The target is a bacterial ester cyclase, or possibly one domain of it, and its partner here is a 64-residue minibinder with two helices.

Target sequence: MTPEEENLGNRSHKEWLEGHNPDIVDEIYAEDCVIYGNHMPRAIRFGREGFKAYGAGLYTAFPDMKIHHDMVVTEEDGQYQMVFWTFTGTHLGPMGQIPPTGRKVSMSGIDVFRVADGEIKELYLAQDALGLMQQLGVIPG

Starting binder: MTFIEELAEAIRFFEKMIERLEEFLDSFEDELSDDIFEDFVDDYELYKKIADRLEKIRKRLENR

Computed backbone of the complex, before any changes:
């Protein structure tokens, strides 16, 4: 994996999501990219346009969002990079039908990127959406 | 730690999320709106699919 390829996950988190700049998705994700992520709209889980919409939903709901990289592990001679991350933010905008709660949240997650030809081809994303929703006070527990 | 070892830890993270969702859904099904219940059932099924996929990747990398 090249140094540019090793930086694609960081660009996804810092430039796109924290930076509120969806044009980054077109630069770093393959046109035919596939995203396997929980708690995303089913109709738009595939391809760049669906993922841009998902990201816009995040930074609309959490305009101050940060994704802290707890550990980054790159497969030496392969195509895979893992990022163990912690998301933080304040719920200051609408999240679907949920009006802003004003609550600060912290959510753990993992991204596994498959990278080839200078682009992200696949993303396997797990996020603790249950914990997030409980912290927002919109579900029991 | 090697990438394969950390991939095993990622799989454990998914397995933990599955356990937490099972406990949550079993405990609170009657207190959830249908939409919220369905969203978490979808998460549960997706976590299982991703964990299976990552396990296949791990086995393939171990055999190189």
């Amino acid at each position: 994996m090249t140094p540019e390829e090793e930086n694609l996950g960081n660009r996804s988190h810092k430039e796109w999501l924290e930076g509120h700049n969806p044009d980054i998705v077109d630069e770093i994700y393959a046109e035919d990219c596939v995203i396997y992520g929980n708690h995303m709209p089913r109709a738009i889980r595939f391809g760049r346009e669906g993922f841009k919409a998902y990201g816009a939903g995040l930074y609309t709901a959490f305009p101050d969002m940060k994704i802290h990289h707890d550990m980054v592990v790159t497969e030496e001679d392969g195509q895979y990079q893992m990022v163990f991350w912690t998301f933080t933010g304040t719920h200051l905008g609408p999240m679907g039908q949920i009006p802003p709660t004003g609550r600060k949240v912290s959510m753990s997650g993992i991204d596994v990127f498959r990278v080839a030809d200078g682009e992200i081809k696949e993303l396997y994303l797990a996020q603790d959406a249950l914990g997030l929703m409980q912290q927002l006070g919109v579900i029991p527990g | 730690m090697t990438f394969i070892e950390e991939l095993a830890e990622a799989i454990r993270f998914f397995e933990k999320m599955i356990e937490r969702l099972e406990e949550f859904l079993d405990s609170f099904e009657d207190e959830l709106s249908d939409d919220i219940f369905e969203d978490f059932v979808d998460d549960y099924e997706l976590y299982k699919k991703i964990a299976d996929r990552l396990e296949k990747i791990r086995k393939r990398l171990e055999n190189r």

The site combines a largely hydrophobic face of the target's sheet (V73, M82, I110, Y124), a short helix bearing L130, the tail at I139 and P140, and a polar loop holding N38, H39 and R42. All structures and binding outcomes here are computational estimates, and none has been measured.

Each mutant is built on the best design so far, called the template, and compared with it. Changes always refer to the binder.

What does E6N+F24V, a pair of changes in helix 1, do to the starting design?

Result: The mutant is a poorer predicted binder. Binder F24 lies against target L130, I139 and P140, whereas the smaller valine reaches only L130. Binder N6 keeps target V73 and trades M71 for M82. Losing hold of the target's tail is a plausible cost, though the two changes cannot be separated.

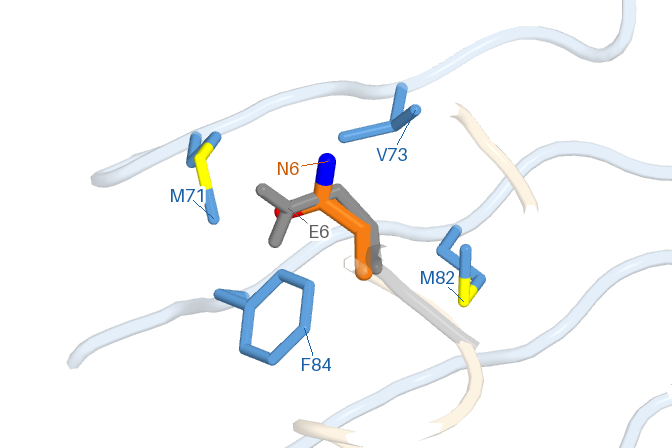
E6N beside target M71, V73, M82 and F84, with the old side chain gray, the new one orange and target residues blue. Each close-up shows one of several predicted models, with close polar atoms joined by dashes; the text goes by what most predictions agree on, which may be fewer bonds.

What about F24Y alone, which adds a hydroxyl to that ring?

Result: The predicted effect is positive, and this mutant becomes the template. Tyrosine keeps all three of phenylalanine's partners and adds a hydrogen bond to the backbone of target P140, while binder F28 gains target G141. Binder D43 loses its hydrogen bonds to target H39, but a better anchored tail apparently outweighs that.

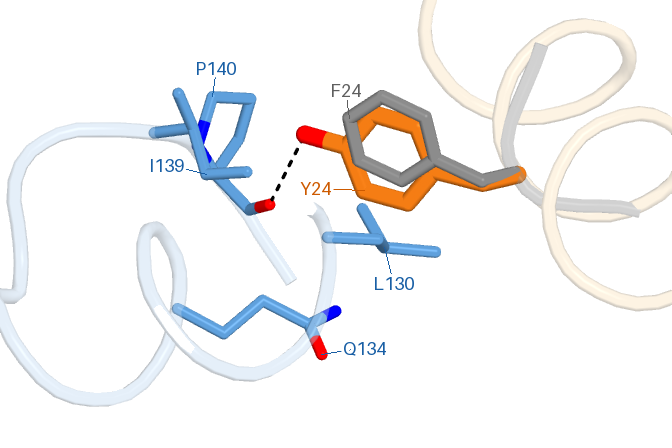
F24Y with target L130, Q134, I139 and P140.

How does Y24I+D39N fare, with one change in each helix?

Result: It ranks far lower. Like valine, isoleucine at binder position 24 touches only target L130, and neighboring binder F28 and L32 lose tail contacts too. Binder N39 gives up the aspartate's contact with target M40. Either change may contribute, but both branched replacements at 24 suggest that reaching the tail takes a ring.

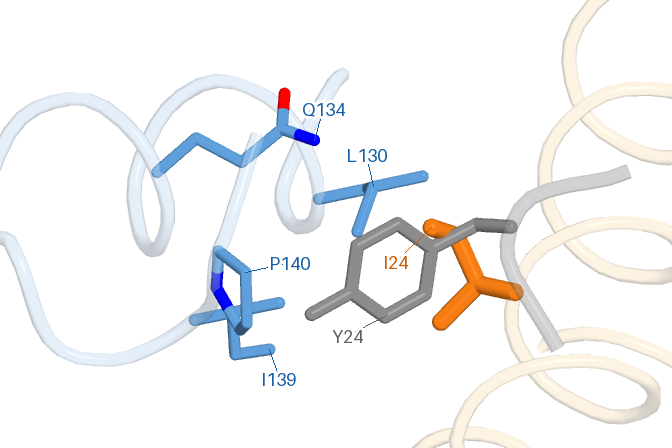
Y24I with target L130, Q134, I139 and P140.

Suppose a ring is removed from helix 1 and another added to helix 2, as in F3L+D43F?

Result: This mutant is inferior by the score. Binder F3 spreads across target V73, T74, E75, Y80, Q81 and M82, and leucine retains only V73. Binder F43 gains packing with target M40 and A129 but cannot make the aspartate's hydrogen bond to N38. The new packing seems not to repay these losses.

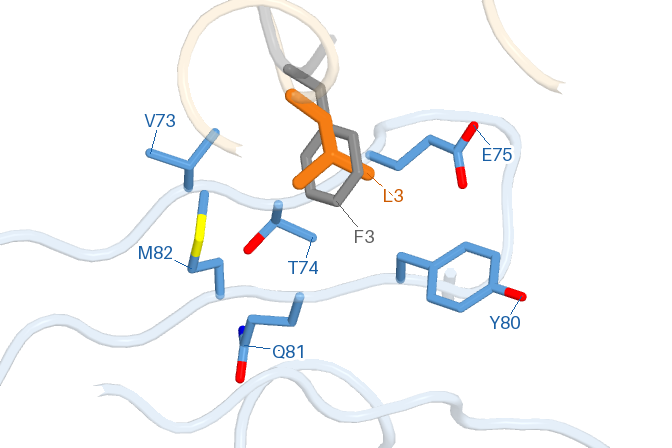
F3L with target V73, T74, E75, Y80, Q81 and M82.

What comes of lengthening an acid in helix 2 with D35E?

Result: The ranking is essentially unchanged, so the template stays. Binder D35 has no lasting partner on the target, while the longer glutamate forms a salt bridge with target R42. Such pairs often earn little at an exposed edge, where water already satisfies both charges.

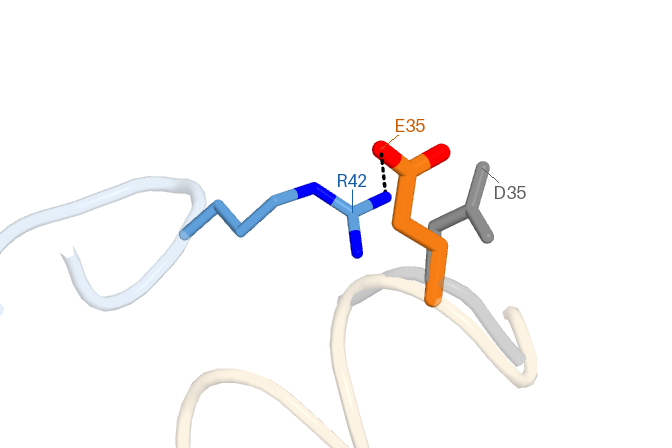
D35E with target R42.

How does helix 2 respond to F40M+I57Q?

Result: The predicted effect is strongly negative. Binder F40 sits among target M40, L130, M133 and I139, but flexible methionine only grazes L130 and I139. Binder Q57 keeps target Y80 and loses the isoleucine's contact with Y124. Both changes thin the hydrophobic packing, which probably explains the drop.

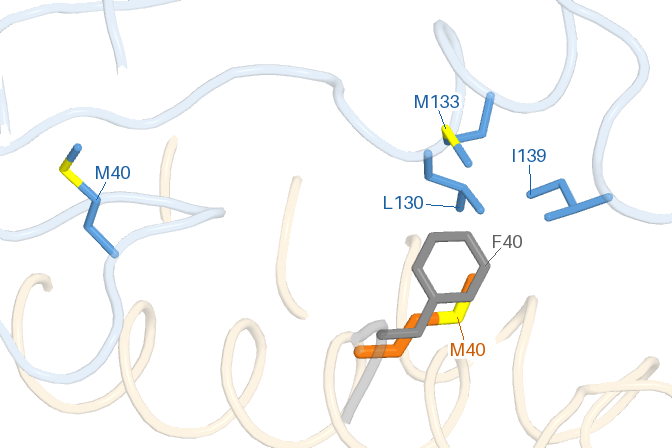
F40M with target M40, L130, M133 and I139.

And L7I+R20Y, both in helix 1?

Result: The mutant is a much poorer predicted binder. Binder position 7 touches target M82 with either side chain. Binder Y20 packs against target L130 and hydrogen-bonds to Q134, but the arginine's salt bridge to D128 is gone. That charge pair is the likelier loss, although binder F3, A10 and F13 also shed contacts.

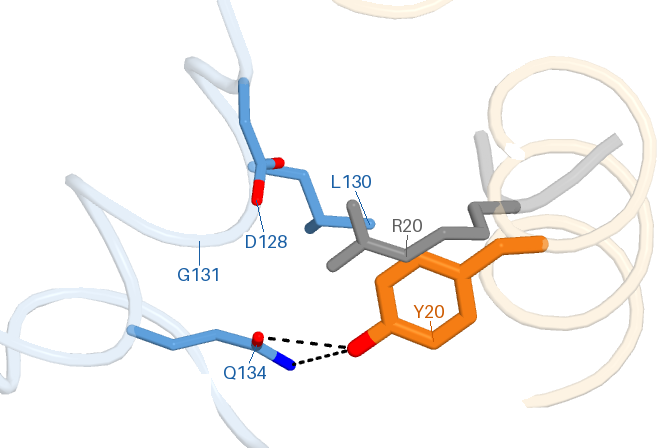
R20Y with target D128, L130, G131 and Q134.

What happens when L46D+I50T puts two polar side chains into helix 2?

Result: The mutant ranks higher and takes over as the template. Binder D46 keeps target G37 and touches N38 where leucine touched R45; binder T50 keeps target Y124 but loses Y36. Nearby, binder D43 regains its hydrogen bonds to target H39. Smaller polar residues may let the helix settle against this polar, arginine-bearing loop, though neither change is tested alone.

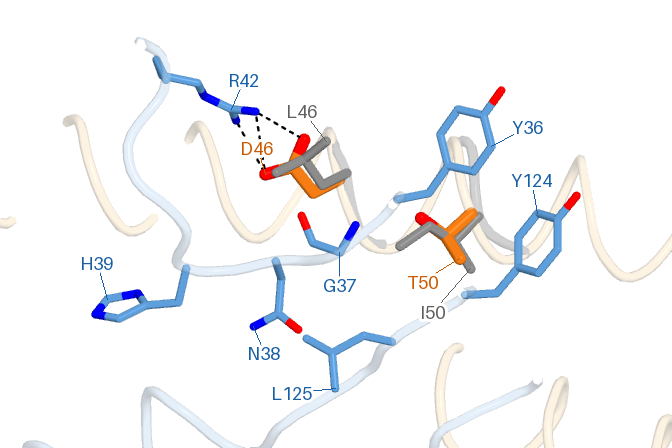
L46D and I50T with target Y36, G37, N38, H39, R42, Y124 and L125.

Where does E6T+Y47M, with a change in each helix, leave the design?

Result: It is about level by the score and is set aside. Binder T6 extends the glutamate's packing on target V73 to M82 and F84. Binder M47 still touches target N38 but loses the tyrosine's contact with A126 and its hydrogen bonds to N38 and the Q127 backbone. Salt bridges also appear from binder E45 and D46 to target R42 and R45, respectively, so gains and losses may cancel.

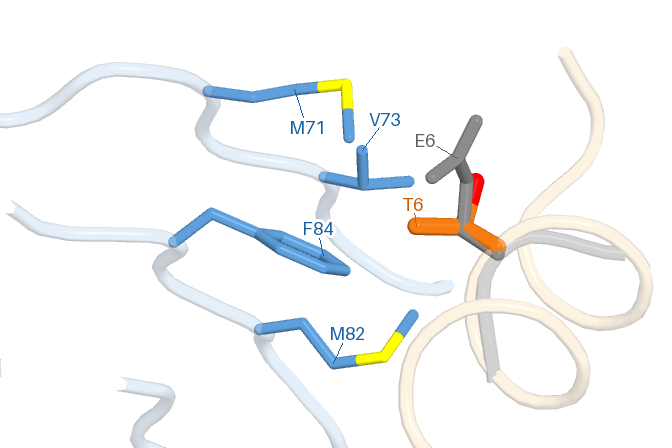
E6T with target M71, V73, M82 and F84.

What is the effect of E6L+F28M in helix 1?

Result: The predicted effect is negative. Binder L6 adds target M71 to V73, without reaching M82 or F84. Binder M28 keeps target P140 but loses the ring's contact with G141. A looser hold on the tail could be responsible, as could the way leucine fits the sheet.

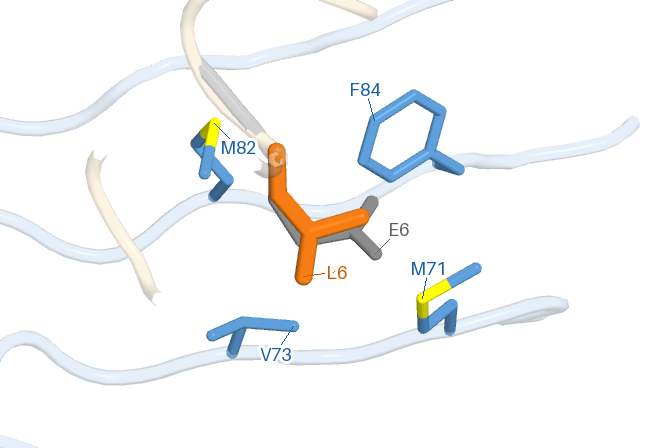
E6L with target M71, V73, M82 and F84.

How do the adjacent helix 1 changes E9Q+A10L turn out?

Result: The mutant ranks lower. Binder position 9 makes no persistent target contact before or after. Leucine at 10 adds target M82 to the alanine's contact with I110, but binder F13 loses target S108 and G109. The added bulk may be propping the helix away from the sheet.

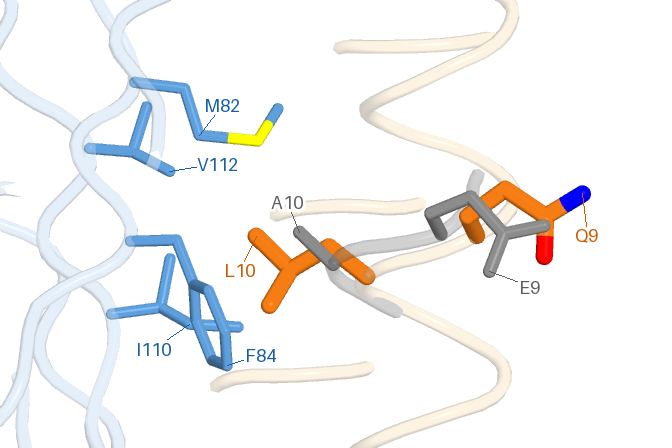
A10L and E9Q with target M82, F84, I110 and V112.

What if D39S+D42M removes two acids from helix 2?

Result: Predicted binding hardly moves, and the template stands. Binder position 39 only brushes target H39 as either residue. Binder M42 loses the aspartate's packing and salt bridge with target R42, which again suggests that pairing with this arginine matters little.

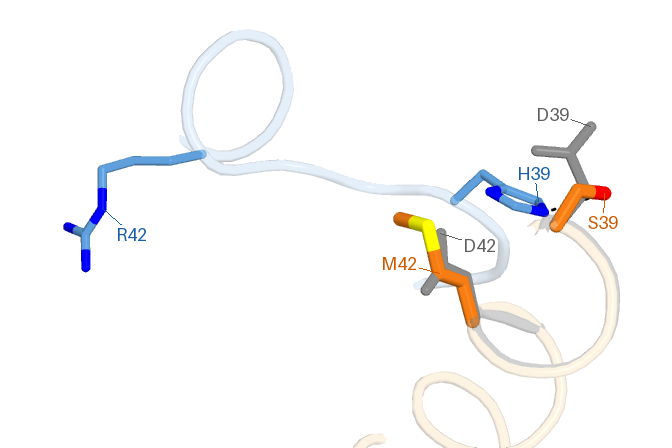
D42M and D39S with target H39 and R42.

What follows from E6Y+L7V, one larger and one smaller residue in helix 1?

Result: The mutant ranks about even with the template and is not kept. Binder Y6 covers target M71, V73, M82 and F84, where glutamate touches only V73, and binder V7 preserves the contact with M82. The wider coverage brings no net gain, and the contacts do not show why.

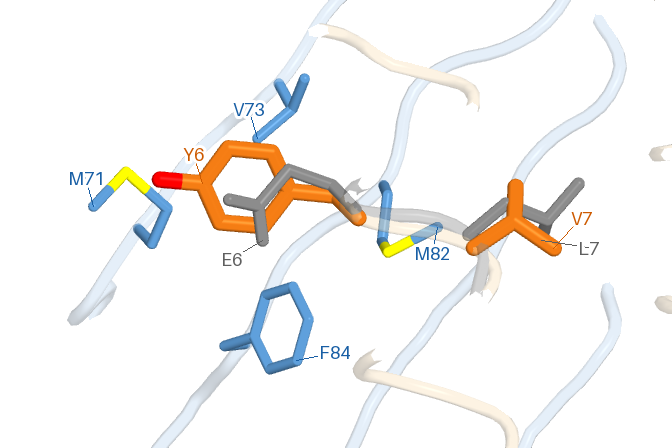
E6Y with target M71, V73, M82 and F84.

How does F40Y+L54E in helix 2 compare?

Result: It is far inferior by the score, and the prediction cannot place the binder reliably, so its new contacts are unknown. In the template, binder F40 lies against target L130, M133 and I139, and binder L54 against V112 and Y124. Burying a hydroxyl or a charge without a partner is costly, and either could be at fault here.

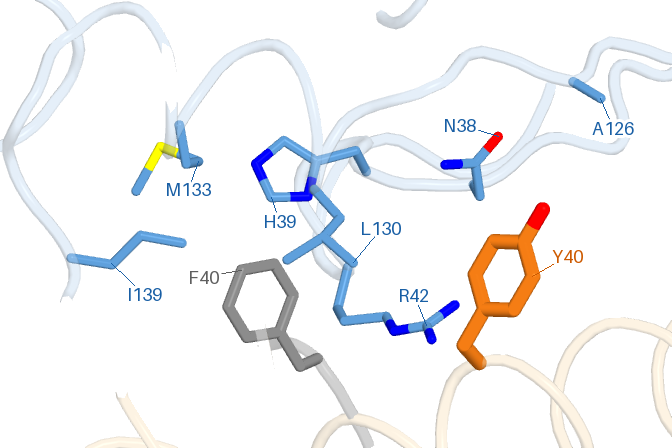
F40Y, with the mutant laid onto the template's pose, beside target N38, H39, R42, A126, L130, M133 and I139.

What about L21I+D42A, one change per helix?

Result: The predicted effect is neutral, leaving the template in place. Binder position 21 makes only glancing contact with target L130 as leucine or isoleucine. Binder A42, like methionine before it, gives up the salt bridge to target R42 at no apparent cost.

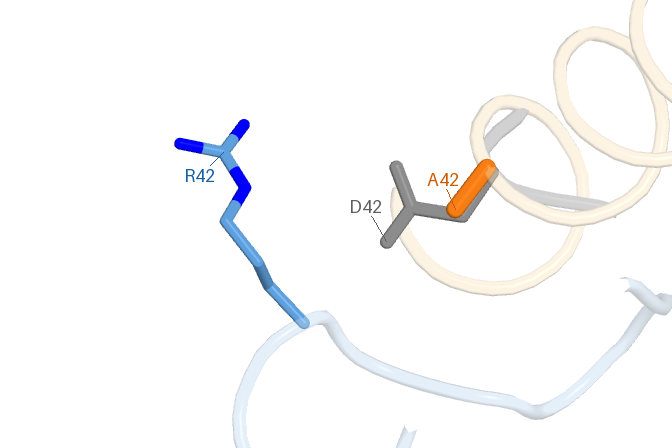
D42A with target R42.

What do two isoleucines in helix 1, E6I+F14I, do?

Result: The mutant is a better predicted binder and becomes the template. Binder I6 reaches target M82 and F84 as well as V73, replacing a charge over a hydrophobic patch. Binder I14 keeps target A126 and exchanges L125 for I110. Both plausibly fit the sheet more snugly, and the credit belongs to the pair.

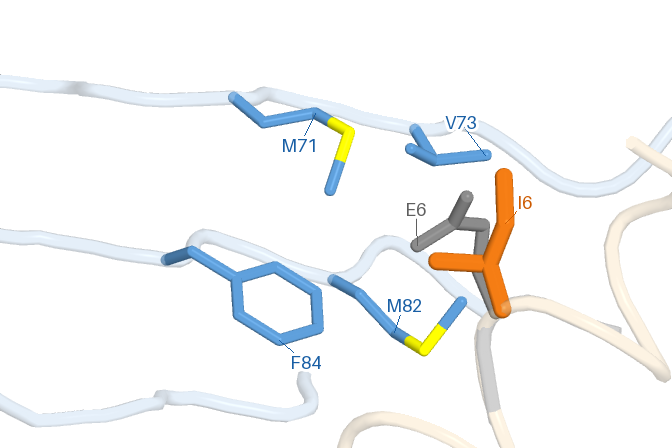
E6I with target M71, V73, M82 and F84.

The best design overall is therefore E6I+F14I+F24Y+L46D+I50T. It ranks far higher than the start, and its interface is predicted with confidence.

Final binder: MTFIEILAEAIRFIEKMIERLEEYLDSFEDELSDDIFEDFVDDYEDYKKTADRLEKIRKRLENR

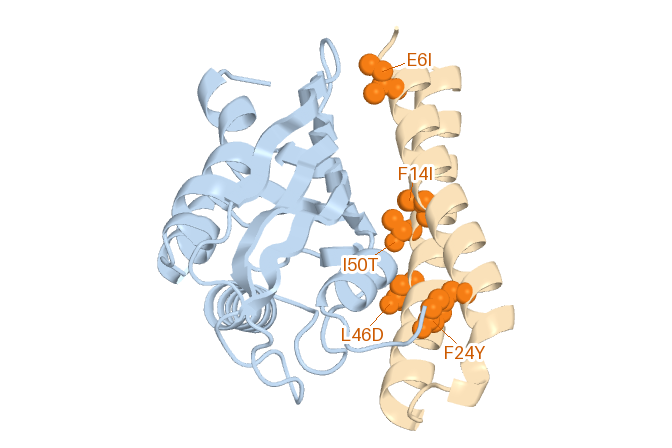
The whole final complex, with the target pale blue, the binder pale orange and side chains that differ from the start as orange spheres.

So what does this target want from a binder? The predictions favor aromatic rings at binder positions 3, 24, 28 and 40: F3 over the target's sheet, Y24 and F28 against its tail, and F40 among target L130, M133 and I139. Tyrosine at 24 has the clearest support, as the only gain from a single change; the other preferences come from paired changes.

Along the sheet, they favor isoleucine at binder 6 and 14, a small residue at 10, and hydrophobic side chains at 54 and 57. Binder R20 is worth keeping opposite target D128. Facing the target's polar loop, the modelled preference is for binder D43 with the compact pair D46 and T50; in the final model, D46 pairs with target R42 and R45.

The predictions argue against replacing those rings with aliphatic side chains, crowding position 10, or adding polarity at 40, 54 and 57. Salt bridges from binder 35 or 42 to target R42 appear optional.